The binding site on this actinomycete TetR family transcriptional regulator poses a mixed chemical problem. Its helices present methionine, leucine and aromatic side chains, with arginines scattered among and beside them. A binder has to cover the greasy surface while leaving those charges either partnered or in water.

The target sequence: MRRRGAALENALLDAAWEELAEKGYDSFTIESVAARARTSRAVVYRRWPSKPDFVMAAIGHSGFRLRVEVADTGSLRGDMVEMLRSANRNRAPLGILMSARLGAFYAETGRSFADLRETYVAGRRTGIDELLDRAVRRGEADPARLTPRVRGVALDLYRHELLMTNRPVPDEVIESIVDEVFIPLVRPSGSSRQEPDRQEADPTDDSPTPGAG

The starting design, a 92-residue minibinder: GYRFWGYIFRILELLDPEDRKEASEDVAFLLHELFFGGDLLYDDLMELLIKAMKRIARALRRTGDPEAIELAEIVEEDVEEDEEEARERRRR

Folding the sequences together gives this model.
């Protein structure tokens, strides 16, 4: 039973996560984390002798407890915006910072991420699946439009922004991806547009004329 | 699960080449899914992590190296903790 040791390690890893969130990987130092945790560099180095080892421990401690939430905001638009914001908050910036480390792992395997994802994810229900199933039940998405390409397009564009900028994706870009690309691709054909945040009767909007399918 | 990740580079150095390749596939997938590609639900991500850690602990023990065996024990403790948490979350 090492309660004191585990509590100290948790505090150091929490401080490391906070430093990563505030300063990013390049500005992150073991010295600054030790200062934030009110301890010495020696205490940190004894447990994690290098910055990459320490960062990996912090990722394991905090990253696997922080996941993309499948929010229920009451609308497909809101749910997708919140999914991308959640990804932005805790995961994607750290993943970009660690991309060189990911490259080393992939070099060892000889396989692409697509190959590995097919192996590990095939047959499992994902957060996009849950989000879209709900949208279909609410009449906000047309299941006939939900091809594999369309189902993944918002996350694909989000990942592209991360790769091109190496920074968290700004809210206006997230909203643009959702509003300009995703929603138009999934919305039922020819349906009346619902007002996103207001419900008012409109006598002139009682008979929409949807286009041919 | 945090202790495993803090030792991952040393673990990979100690593994035999065939086991290192398999472990690298597990690690590459899990990190990419976590930070770059994933909408995998939490319970499934944790199931895959636990399975990977079990494979890696067995591979460490197969080396016979005393340091690798010490690391395997650390990984097995993480597995026990994570399995208990997973059972509590899946008891619906």

All structures and binding outcomes here are computer predictions, with nothing measured. Each variant is built on and compared with the template, the best design so far.

## Variant 1: Phe29Thr, Glu33Trp, Asp44Glu

In binder helix 2, Phe29 nestles among target Phe113, Leu116, Arg117, Tyr120 and Val121. Binder Glu33 and Asp44 form salt bridges with target Arg117 and Arg124, respectively. Modeling suggests that the mutations cost affinity, so the template stays.

Thr29 reaches only target Tyr120, Trp33 trades its salt bridge for packing, and Glu44 keeps its pairing. The missing ring or the missing charge could be responsible.

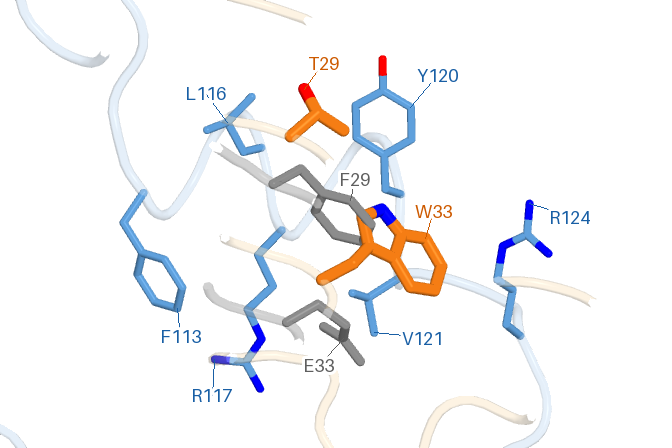
Phe29Thr and Glu33Trp near target Arg117, Tyr120 and Val121, with old side chains gray, new ones orange and target residues blue. Each close-up shows one of several predicted models, with close polar atoms joined by dashes; only those that persist from model to model count as bonds in the text.

## Variant 2: Phe9Tyr

Phe9, in binder helix 1, touches target Pro52, Met56, Arg101 and Phe105. With Phe9Tyr, the binder is predicted to bind more tightly, and this becomes the template.

Tyrosine keeps those contacts except Arg101. Its hydroxyl may suit the polar rim of this hydrophobic patch, though no new contact explains the gain.

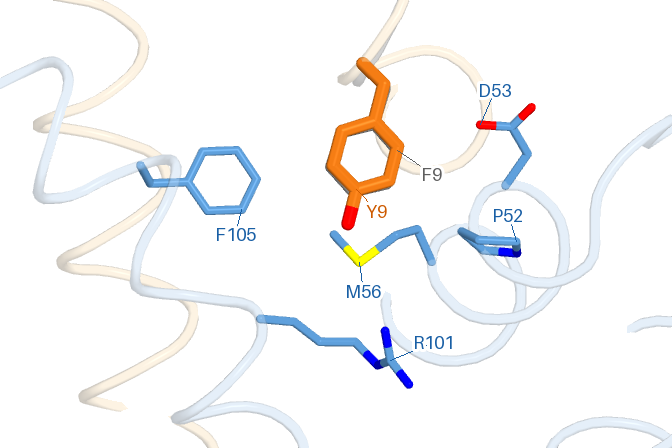
Phe9Tyr beside target Pro52, Met56, Arg101 and Phe105.

## Variant 3: Tyr2Phe, Glu25Leu

Binder Tyr2 rests against target Gly60 and His61, while binder Glu25 touches target Thr109 and Leu116 and pairs with Arg111. The modeled variant associates less readily than the template and is dropped.

Phe2 keeps the same neighbors, but Leu25 loses the salt bridge and the target Leu116 contact. Leaving the arginine without a polar partner may hurt, although neither mutation is isolated.

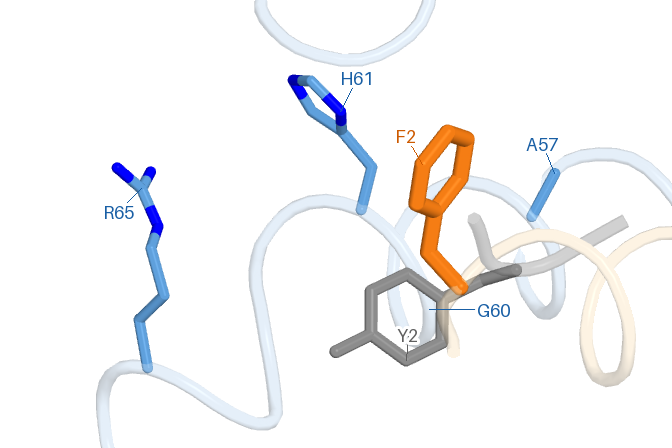
Tyr2Phe beside target Gly60 and His61.

## Variant 4: Leu49Asn, Asp65Asn, Glu70Arg

These binder residues, in helix 3, a loop and helix 4, make no lasting contact with the target. Predicted affinity improves, and all three mutations join the template.

Only Asn49 reaches the target, at Phe64, and the backbone of binder Leu34 regains a hydrogen bond to target Arg91. The credit cannot be divided.

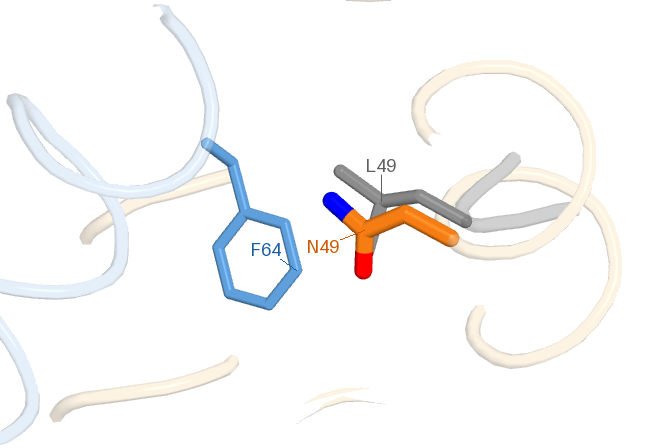
Leu49Asn beside target Phe64.

## Variant 5: Leu30Pro

Leu30, within binder helix 2, leans on target Phe64. Modeling suggests a loss of affinity, so leucine stays.

Proline still touches that ring, but it lacks the backbone NH that a helix uses for hydrogen bonding. It probably strains the binder's main contact helix.

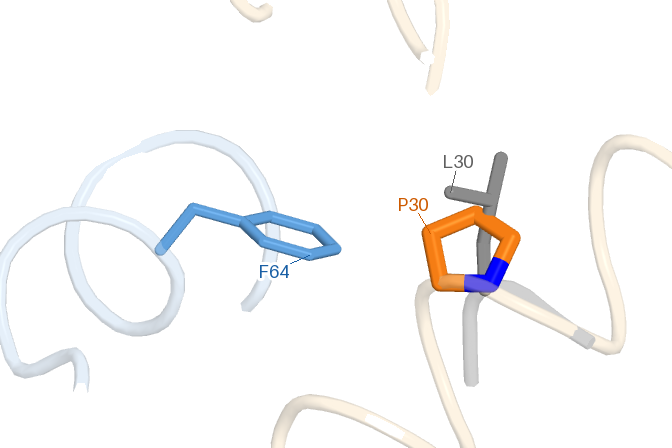
Leu30Pro beside target Phe64.

## Variant 6: Trp5Phe, Leu30Phe, Tyr42Pro

Binder Trp5 covers target Met56, Gly60 and Phe64, while binder Leu30 and Tyr42 meet target Phe64 and Arg67, respectively. With these mutations, the modeled binder holds about as tightly, and the template is unchanged.

Both phenylalanines preserve the old contacts, and Phe5 adds target Ile59, while Pro42 only grazes the surface. The changes may be tolerated individually or may offset one another.

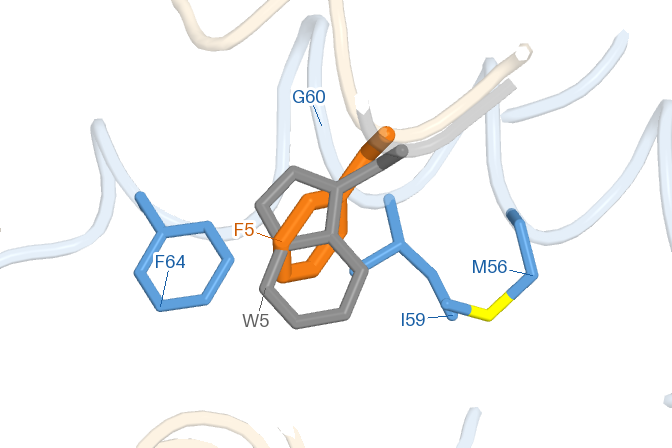
Trp5Phe among target Met56, Ile59, Gly60 and Phe64.

## Variant 7: Phe36Asp, Gly38Phe, Leu45Gly

In the binder loop after helix 2, Phe36 touches target Gly95 and Leu102 and bonds through its backbone to Arg159. Binder Gly38 skims the surface, and Leu45 in helix 3 meets target Phe64. The variant is predicted to associate far less readily and is discarded.

It cannot be placed reliably on the target, so its contacts are unknown. Removing two hydrophobic side chains, crowding a loop and loosening a helix with glycine could all contribute.

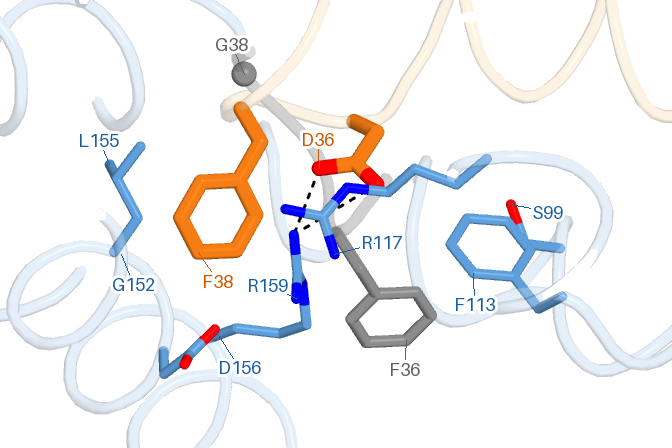
Gly38Phe and Phe36Asp with target Phe113, Arg117, Leu155 and Arg159.

## Variant 8: Leu31Trp

Leu31, in binder helix 2, sits among target Met56, Met98, Leu102 and Phe105. Computed affinity worsens, and leucine is kept.

Tryptophan hydrogen-bonds to target Ser99 and the Gly95 backbone, but of its old partners retains only Met56. The large ring probably fits this hydrophobic pocket poorly, and the new bonds do not appear to compensate.

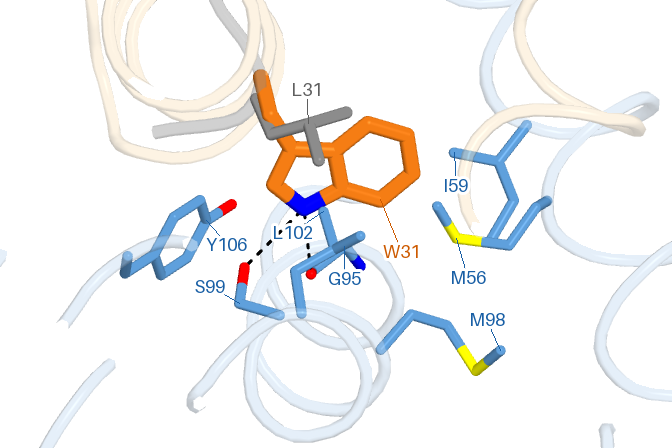
Leu31Trp among target Met56, Gly95, Ser99 and Leu102.

## Variant 9: Tyr2Phe, Leu34Lys, Asp39Glu

Binder Tyr2 hydrogen-bonds to target Glu9. Binder Leu34 lies against target Gly63 and Phe64, its backbone bonded to Arg91, and binder Asp39 pairs with target Arg117. Modeling suggests that affinity falls, so none is kept.

Phe2 loses its hydrogen bond, Lys34 exchanges its bond for one to the target Leu66 backbone, and Glu39 adds a salt bridge to target Arg159. A charge in leucine's hydrophobic spot is one plausible cost.

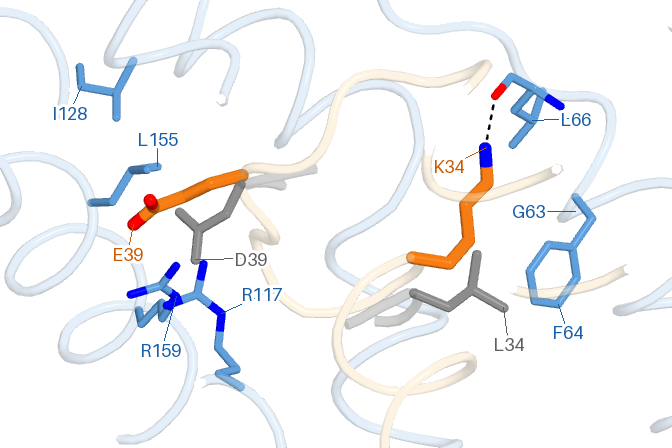
Asp39Glu and Leu34Lys with target Phe64, Leu66, Arg117 and Arg159.

## Variant 10: Tyr7Asn, Tyr42Gln

Binder Tyr7 has no consistent target partner, and Tyr42 in helix 3 rests on target Arg67. With both mutations, predicted binding tightens, giving a new template.

Asn7 stays off the interface, while Gln42 hydrogen-bonds to the target Phe64 backbone. Binder Asp39 also gains a bond to the target Ile128 backbone. These bonds may help, but neither mutation is tested alone.

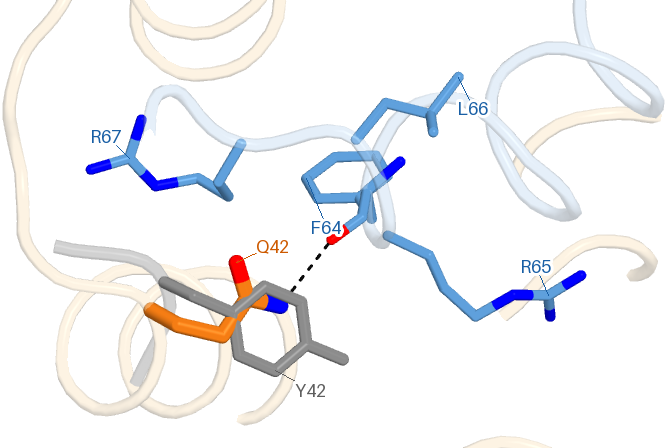
Tyr42Gln beside target Phe64 and Arg67.

## Variant 11: Glu25Tyr, Gly38Ser, Asp44Tyr

Binder Glu25 and Asp44 pair with target Arg111 and Arg124, and binder Gly38 brushes target Val68 and Arg159. The modeled variant associates far less readily and is set aside.

Both tyrosines touch their arginines without forming salt bridges, Ser38 makes little contact, and binder Asp26 loses its bonds to target Tyr120. The combined loss of polar interactions is a likely cause.

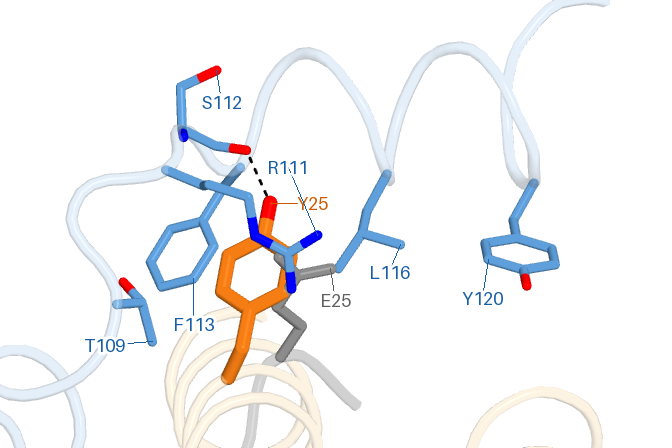
Glu25Tyr beside target Thr109, Arg111 and Leu116.

## Variant 12: Glu25Gln, Phe29Leu, Phe36His

Binder Glu25 pairs with target Arg111, binder Phe29 fills the patch around target Tyr120, and binder Phe36 touches target Leu163. Predicted affinity drops sharply, and the template stands.

Gln25 gives up the salt bridge, Leu29 misses target Phe113 and Val121, and His36 loses target Leu163. Thinner hydrophobic coverage may explain much of the drop.

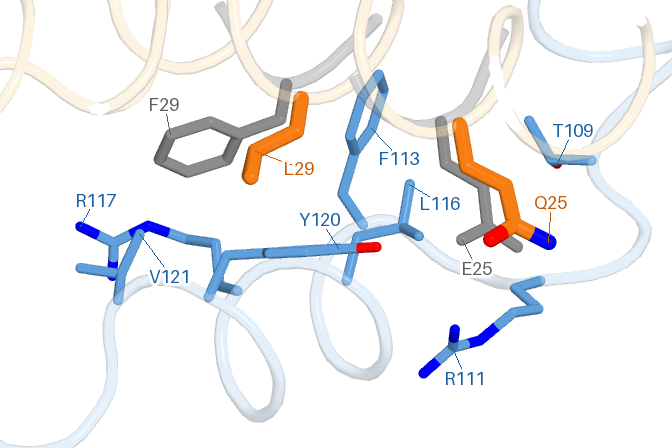
Phe29Leu and Glu25Gln with target Arg111, Phe113, Tyr120 and Val121.

## Variant 13: Gly6Phe, Pro17Lys

Gly6, in binder helix 1, lies just within reach of target Trp48, Asp53, Met56 and Ala57, while binder Pro17 is off the interface. Modeling suggests a large loss of affinity, so both mutations are dropped.

Phe6 presses against target Trp48, Asp53 and Ala57, and Lys17 finds no partner. Farther away, binder Glu33 and Asp39 lose polar contacts. The ring may wedge the proteins apart, though replacing proline could also alter the fold.

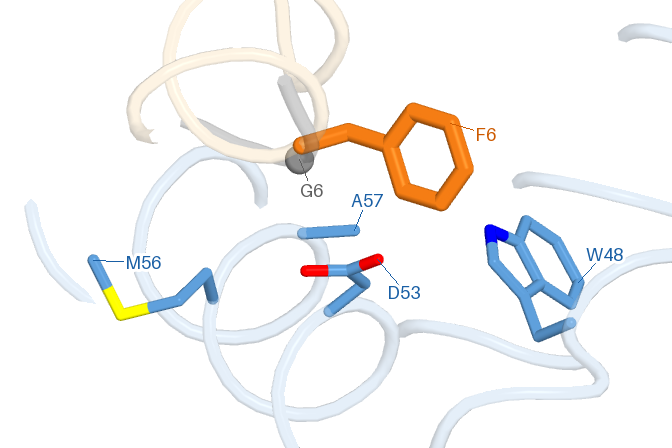
Gly6Phe beside target Trp48, Asp53, Met56 and Ala57.

## Variant 14: Tyr9Asn, Leu34Lys, Leu41Pro

Binder Tyr9 covers target Pro52, Met56 and Phe105, binder Leu34 meets target Gly63 and Phe64, and binder Leu41 touches target Thr126. With these mutations, the binder is expected to bind less tightly, and the template stays.

Asn9 swaps its packing for a hydrogen bond to target Asp53, Lys34 again bonds to the target Leu66 backbone, and Pro41 keeps its contact. Hydrogen bonds seem a poor trade for nonpolar contact here.

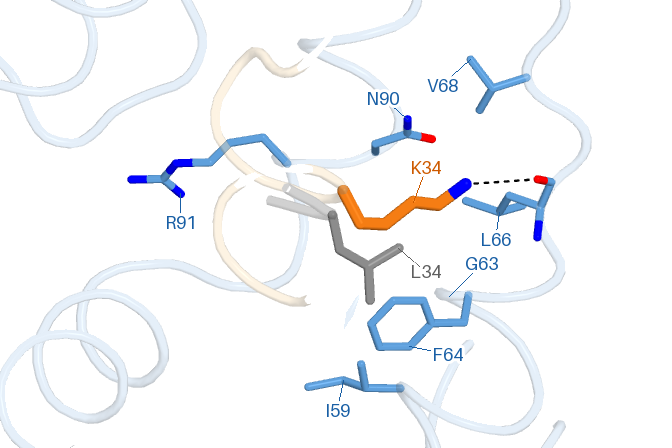
Leu34Lys among target Gly63, Phe64, Leu66 and Arg91.

## Variant 15: Tyr9Val, Arg20Tyr

Binder Tyr9 spans target Pro52, Met56 and Phe105, and Arg20 in binder helix 2 lies against target Glu108. The variant is predicted to associate far less readily and is not kept.

Tyr20 holds the same contact, but Val9 only grazes target Asp53 and Arg101. Valine is probably too short for the patch, although the lost positive charge at binder position 20 may also matter.

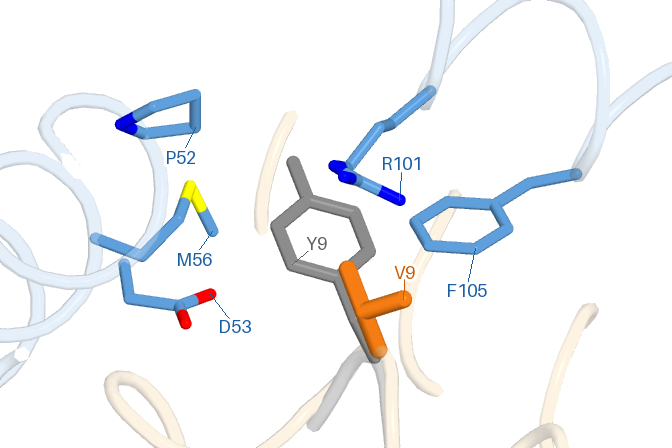
Tyr9Val with target Pro52, Met56, Arg101 and Phe105.

## Variant 16: Glu25Gln

Binder Glu25 touches target Thr109 and Leu116 and forms a salt bridge with Arg111. Computed affinity is about the same, so glutamate stays.

Glutamine keeps these neighbors and hydrogen-bonds to the arginine, suggesting that a neutral polar partner suffices. This points to the two phenylalanine replacements as the likelier trouble in variant 12.

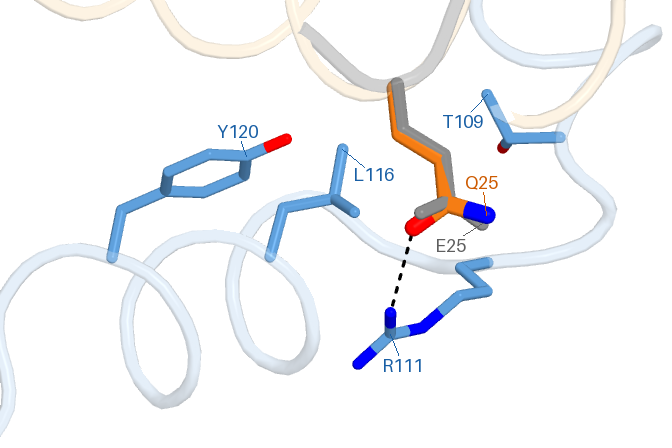
Glu25Gln beside target Thr109, Arg111 and Leu116.

## What this target wants

The best design carries Tyr7Asn, Phe9Tyr, Tyr42Gln, Leu49Asn, Asp65Asn and Glu70Arg. It is predicted to bind far better than the starting design, with a confidently modeled interface.

Its sequence: GYRFWGNIYRILELLDPEDRKEASEDVAFLLHELFFGGDLLQDDLMELNIKAMKRIARALRRTGNPEAIRLAEIVEEDVEEDEEEARERRRR

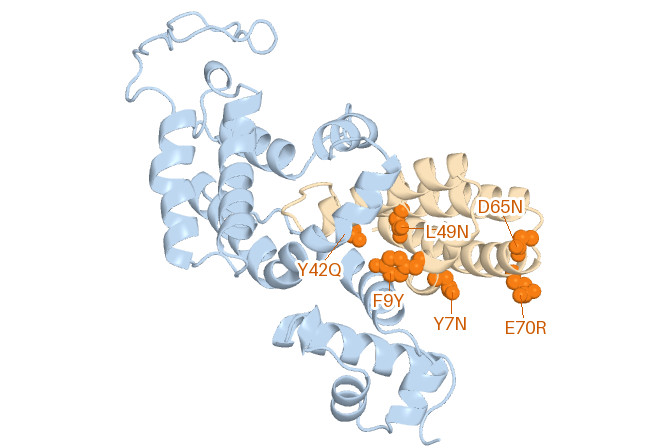
The final complex, with the target pale blue, the binder pale orange and side chains changed from the start as orange spheres.

The predictions favor a well-fitted hydrophobic face on binder helices 1 and 2. Single mutations support tyrosine over phenylalanine at position 9 and leucine over tryptophan at 31, both against target Met56 and Phe105. Combined mutations suggest, less firmly, keeping binder Phe29, Leu34 and Phe36, with glycines at 6 and 38.

Around that face, they favor polar partners for the target's arginines: acids at binder positions 33, 39 and 44, and glutamate or glutamine at 25. Binder Gln42 may add a useful bond to the target backbone. They disfavor proline in the middle of helix 2, extra bulk where the fit is already close, and giving up hydrophobic contact merely to gain a hydrogen bond.